The target is a DUF6894 domain-containing protein from Bradyrhizobium, possibly just one domain of it: MPIFFFSVRHGEDACVCNDGAEFVDHNAAWKEMTGVCGDMIADVSRKLPENTEWQMELLDESKRPVFRIRLMAETLQDTD

Our starting binder is a nanobody: QVQLVESGGGLVQAGGSLRLSCAASGRSLIINAMAWFRQAPGKEREFVAAVNLIGTTDYADSVKGRFTISRDNAKNTVFLQMNSLKPEDTAVYYCAAASRYRGLDREESYAYWGQGTQVTVSS

The predicted pose of the binder on its target:
Amino acid sequence: MPIFFFSVRHGEDACVCNDGAEFVDHNAAWKEMTGVCGDMIADVSRKLPENTEWQMELLDESKRPVFRIRLMAETLQDTD
Amino acid sequence: QVQLVESGGGLVQAGGSLRLSCAASGRSLIINAMAWFRQAPGKEREFVAAVNLIGTTDYADSVKGRFTISRDNAKNTVFLQMNSLKPEDTAVYYCAAASRYRGLDREESYAYWGQGTQVTVSS
């Protein structure tokens, strides 16, 4: 079975969070990753500082990103 | 098929410190939450501390301010720094891990468990 990696990044900090995991295809890996993300999403949103982002990437066997989830908070100008 | 290996237990005098570590290995699941539970003789296993992939922590009230959980995500390794130890902290400490969870402090969330490491705090 193909091997996938994932990484989590919060702001400038980088993290590779597994030794590789086997999935039948990239759709199966994506579904697992989105489930894991969903379990954390309330915590992620509460910890997200202004003008930063949190992201999770699914990487293929060559460590290339194939899917990405990003959550970003931005300060916008007044809109009166 | 995640395997958890604890280390760092031992005997320590009250007021002392101890650092536990637990490394997770295996292929098949993303390891999202890692936790420590403990079981004293004749008591039920109880939650101690947990941390998820993004650093969200939870602590039992009895250890807040004394214990600190931390995690090296690159190595899937969790640590428990135990300071100001008391005799009532004497227990077997278990490492636990999960890819999916409903609550960090819920024993039922954790699918994978280590063998346990003994911590004994003498007066």

Numbering runs sequentially along each chain, without an antibody scheme. Every structure and binding effect here comes from computation, not experiment.

The site on the target combines a helical face, with acidic Glu32, Asp39 and Asp43 around hydrophobic Val36, Met40 and Val44, nearby strand residues such as Trp54, and a loop from Cys17 to Phe23. Each round modifies the best design so far, the incumbent, and is compared with it.

## Round 1: Asn32 and Arg100

We put phenylalanine in place of Asn32 and tyrosine in place of Arg100. The result is far inferior by the score, with no reliable pose. The binder's Asn32 rests on target Val36, while Arg100 forms a salt bridge with target Asp39. Tyrosine cannot supply that charge, a plausible cost, though either substitution could be responsible.

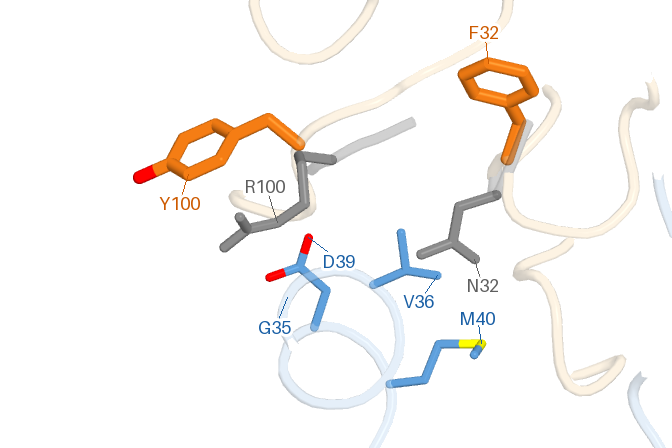
Phe32 and Tyr100 are overlaid on the earlier pose near target Val36 and Asp39, with old side chains gray, new ones orange and target residues blue. In every panel, a dashed line is a polar contact in that particular model; the text counts only contacts that most of the models share.

## Round 2: Leu53 and Ser99

Arginine in place of Leu53, with tyrosine in place of Ser99, is predicted to impair binding severely. No convincing complex emerges. Leu53 lies against the target's Val8, Cys17 and Met40, probably poor surroundings for a charge, and Ser99 had a hydrogen bond with target Glu32 to lose.

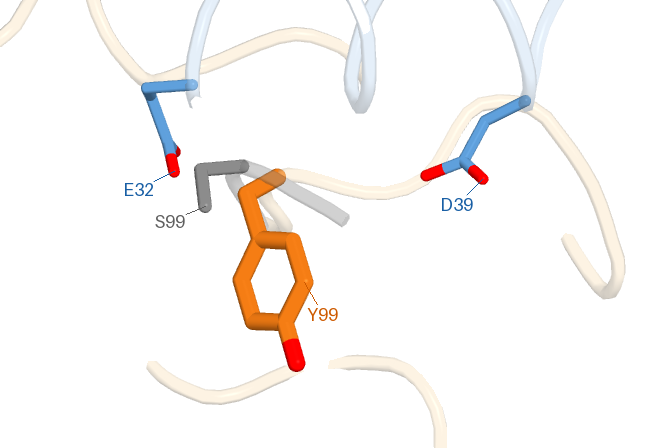
Tyr99 is laid onto the earlier pose beside target Glu32 and Asp39.

## Round 3: Leu53 and Ile54

Valine in place of Leu53 and leucine in place of Ile54 underperform in silico, leaving the pose uncertain. These CDR2 positions cover the target's hydrophobic patch, with Ile54 touching Met40, Val44 and Trp54. Both stay hydrophobic, so shape may matter too.

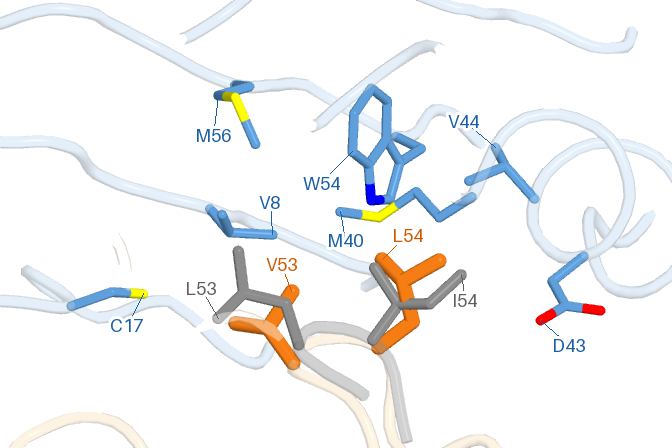
Val53 and Leu54 appear with target Val8, Met40, Val44 and Trp54.

## Round 4: Arg27 and Thr56

Valine in place of Arg27, with tyrosine in place of Thr56, is computed to be favorable and becomes the incumbent. Arg27 only grazed the target. Val27 settles against target Asn18, and its backbone hydrogen-bonds to Asp19. Tyr56 keeps threonine's contact with target Asp43 and also reaches Arg46 and Lys47. Either gain could explain the result.

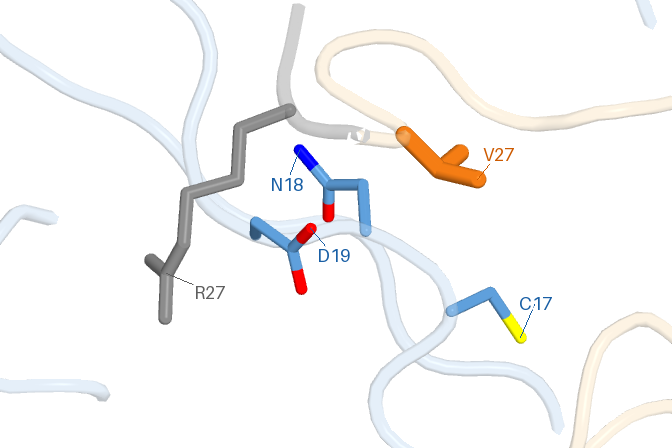
Val27 is shown by target Asn18 and Asp19, with the old binder laid onto the new pose.

## Round 5: Asn32 and Gly55

Glycine in place of Asn32 and asparagine in place of Gly55 are inferior by the score. The binder's Asn32 had been hydrogen-bonding to the backbone of target Val36, and neither new residue makes a lasting contact. The pose shifts, and Val27 loses its hold on the target loop.

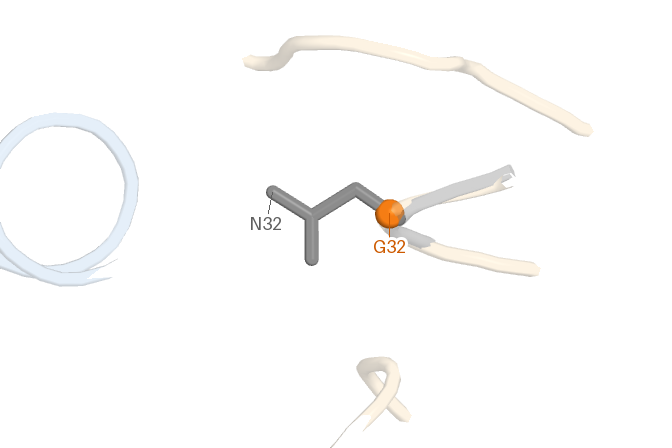
Gly32 is shown with the old binder laid onto the new pose and no target residue close enough to draw.

## Round 6: Tyr56 and Thr57

With lysine in place of Tyr56 and glutamate in place of Thr57, the design underperforms badly in silico. Its placement is unresolved. Lysine might be repelled by the target's Arg46 and Lys47, which Tyr56 touched. Thr57 hardly met the target, so its contacts explain little.

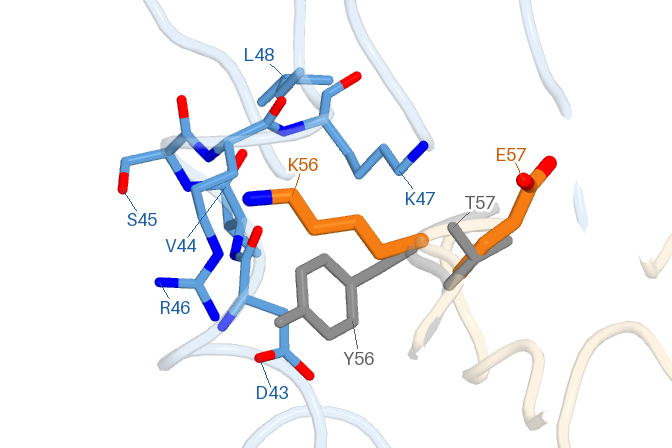
Lys56 and Glu57 are overlaid on the earlier pose near target Asp43, Arg46 and Lys47.

## Round 7: Gly55 and Arg100

Serine in place of Gly55 and tyrosine in place of Arg100 are computed to be strongly unfavorable. There is no dependable pose. Gly55 only brushed target Lys47, whereas Arg100 engaged Asp39 and the Gly35 backbone. As in round 1, suspicion falls on losing the arginine.

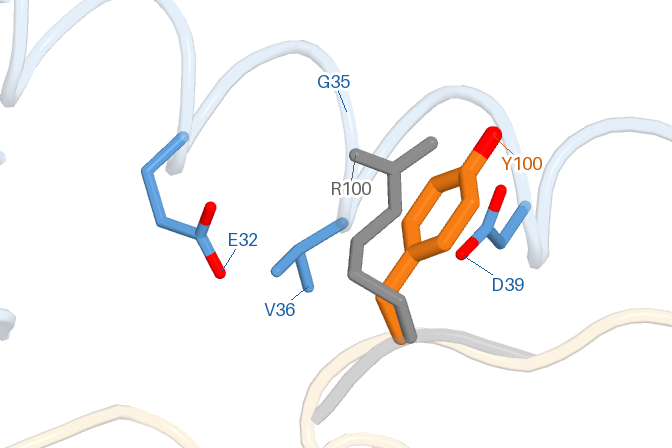
Tyr100 is laid onto the earlier pose beside target Gly35, Val36 and Asp39.

## Round 8: Leu53 and Tyr56

Asparagine in place of Leu53, with phenylalanine in place of Tyr56, is far inferior by the score and yields no trustworthy complex. Phe56 gives up just a hydroxyl. Asn53 brings a polar amide to where leucine met target Val8 and Met40, perhaps the greater disturbance.

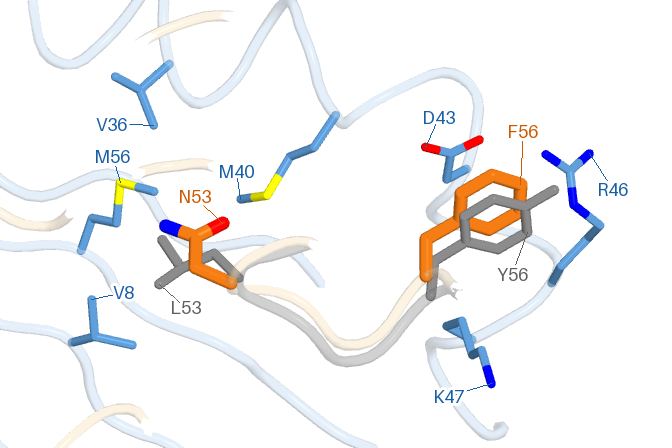
Asn53 and Phe56 are overlaid on the earlier pose near target Val8, Met40 and Asp43.

## Round 9: Ser28 and Tyr101

Glycine in place of Ser28 and aspartate in place of Tyr101 are predicted to impair binding. Gly28 preserves the backbone hydrogen bond to target Asn18. But Tyr101 lay against target Asp39 and Met40 and hydrogen-bonded to Asp43. Aspartate trades this for a negative charge near Asp43, a likely repulsion.

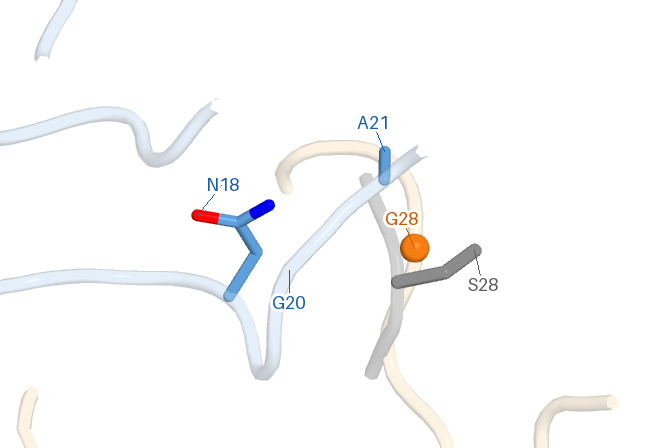
Gly28 appears with target Asn18, Gly20 and Ala21.

## Round 10: Val27 and Tyr101

Lysine in place of Val27 and histidine in place of Tyr101 underperform by a wide margin in silico. His101 still hydrogen-bonds to target Asp43 but loses Asp39 and Met40. Lys27 gives up valine's loop contacts, and neighboring Ser28 loses its bond to target Asn18.

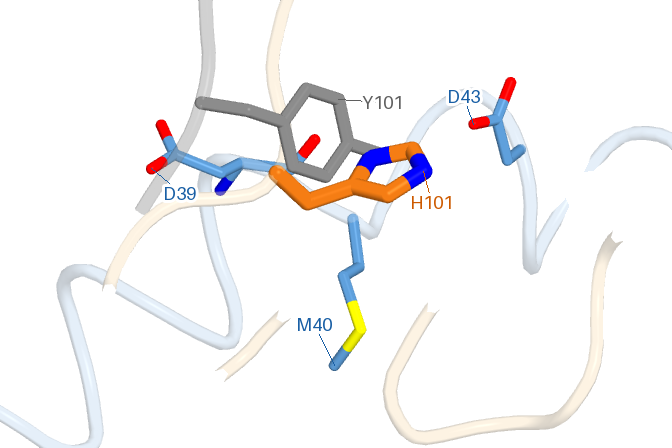
His101 is shown with target Asp39, Met40 and Asp43.

## Round 11: Val27 and Leu29

Tyrosine in place of Val27, with serine in place of Leu29, is computed to be unfavorable. Tyr27 touches target Cys17 and Asn18 but lacks the hydrogen bonds to Asp19. Serine, probably too small, loses leucine's packing against target Phe23 and Glu32.

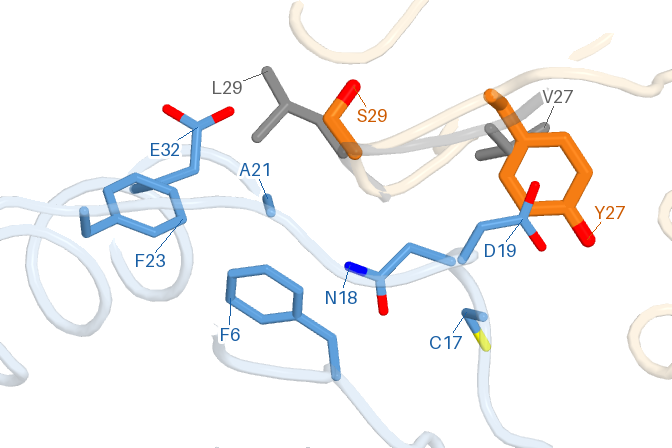
Tyr27 and Ser29 appear with target Asn18, Asp19 and Phe23.

## Round 12: Val27 and Leu29

Isoleucine in place of both Val27 and Leu29 is predicted to impair binding sharply. The model finds no settled pose. The old contacts, with target Asn18, Asp19 and Phe23, do not explain why such conservative substitutions cost so much.

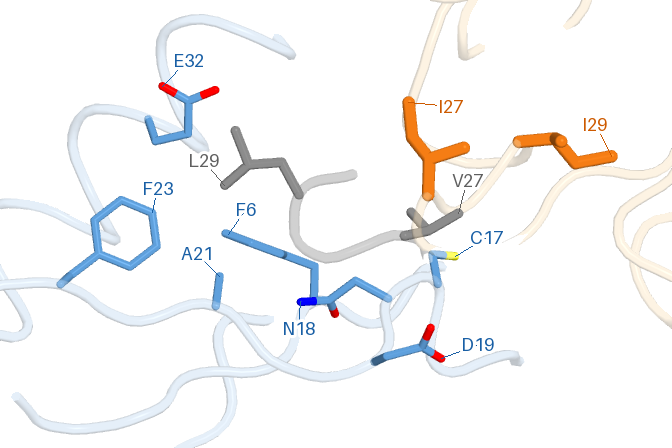
Ile27 and Ile29 are overlaid on the earlier pose near target Asn18, Asp19 and Phe23.

## Round 13: Val27 and Ile54

Arginine in place of Val27 and phenylalanine in place of Ile54 come out about level by the score, so the incumbent stays. Arg27 merely skims the target loop. Phe54 keeps isoleucine's partners and adds target His10, Lys47 and Leu48. A gain and a loss may be cancelling.

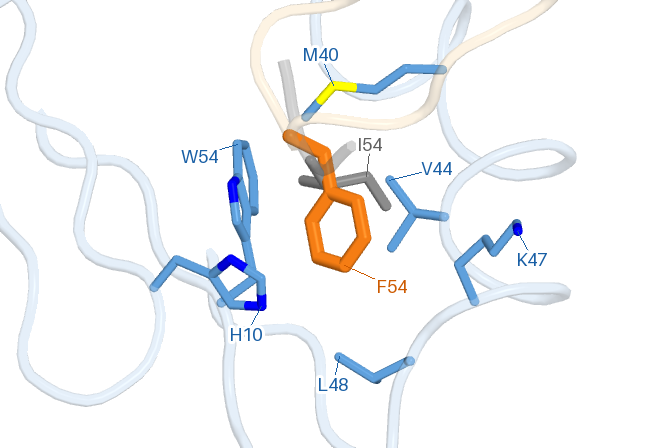
Phe54 is shown with target His10, Met40, Val44 and Trp54.

## Round 14: Asn32 and Arg100

Threonine in place of Asn32, with glutamate in place of Arg100, is computed to be highly unfavorable. No pose is credible. Glu100 would face target Asp39 with a like charge, and the shorter threonine may miss the backbone of target Val36.

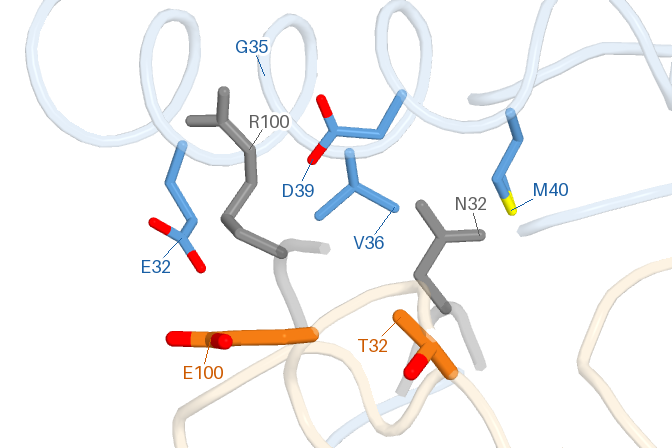
Thr32 and Glu100 appear with target Val36 and Asp39.

## Round 15: Leu29 and Ile54

Tyrosine in place of Leu29 and methionine in place of Ile54 outperform the incumbent in silico and carry forward. Tyr29 keeps target Phe23 and exchanges Glu32 for Ala21. Met54 retains target Met40, Val44 and Trp54 and adds Leu71, suggesting that a long, flexible side chain reaches deeper into the patch. The two share the credit.

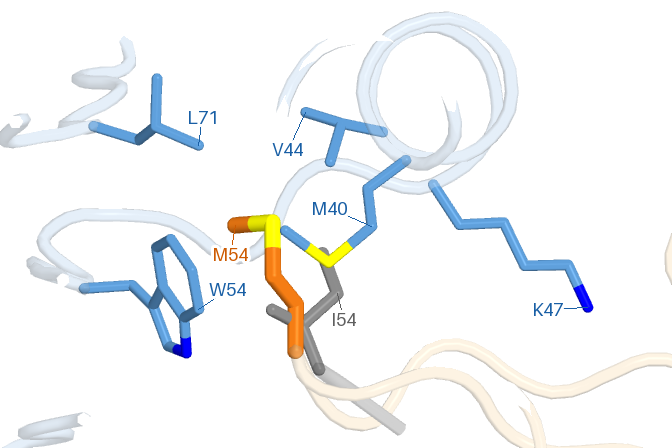
Met54 is shown with target Met40, Val44, Trp54 and Leu71.

## Round 16: Tyr56 and Ser99

Asparagine in place of Tyr56, with arginine in place of Ser99, is predicted to improve binding, and both are kept. Asn56 lets go of target Lys47 but hydrogen-bonds to the Asp43 backbone. Ser99 by now scarcely touched the target, while Arg99 forms a salt bridge with Glu32. Either new polar contact could be behind the gain.

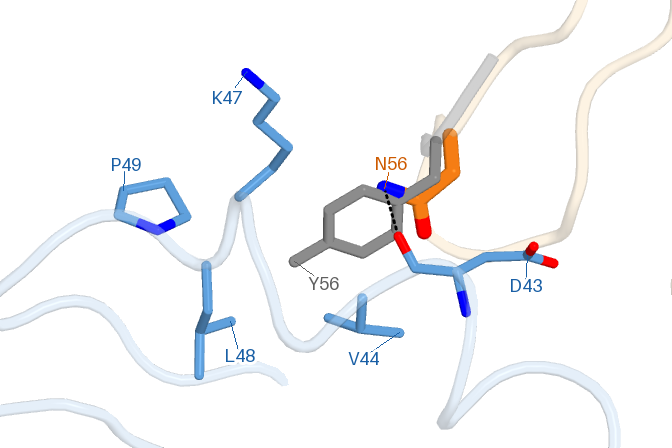
Asn56 appears with target Asp43, Val44 and Lys47.

## What the predictions favor

The best design carries Val27, Tyr29, Met54, Asn56 and Arg99. It is far superior to the start by the score, and its interface is predicted with confidence: QVQLVESGGGLVQAGGSLRLSCAASGVSYIINAMAWFRQAPGKEREFVAAVNLMGNTDYADSVKGRFTISRDNAKNTVFLQMNSLKPEDTAVYYCAAARRYRGLDREESYAYWGQGTQVTVSS

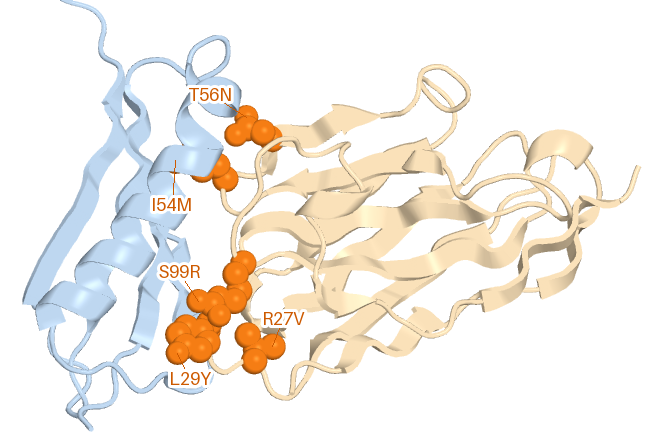
The final complex shows the target in pale blue, the binder in pale orange and the changed side chains as orange spheres.

Because substitutions came in pairs, these preferences are inferences. Along the acidic helix, the predictions favor arginines at binder positions 99 and 100, facing target Glu32 and Asp39, and Tyr101 bridging target Asp39 and Asp43. Asparagines at binder positions 32 and 56 supply hydrogen bonds to the helix backbone.

For the hydrophobic patch around target Met40, they favor leucine at binder position 53 and methionine at 54. At the target loop, they favor Val27, with its backbone bonded to Asp19, and Tyr29 against target Phe23.

On the binder, they argue against acidic residues at 100 or 101, polar or charged ones at 53, and giving up Asn32 or Arg100. Even conservative hydrophobic swaps at 27, 29, 53 and 54 call for caution.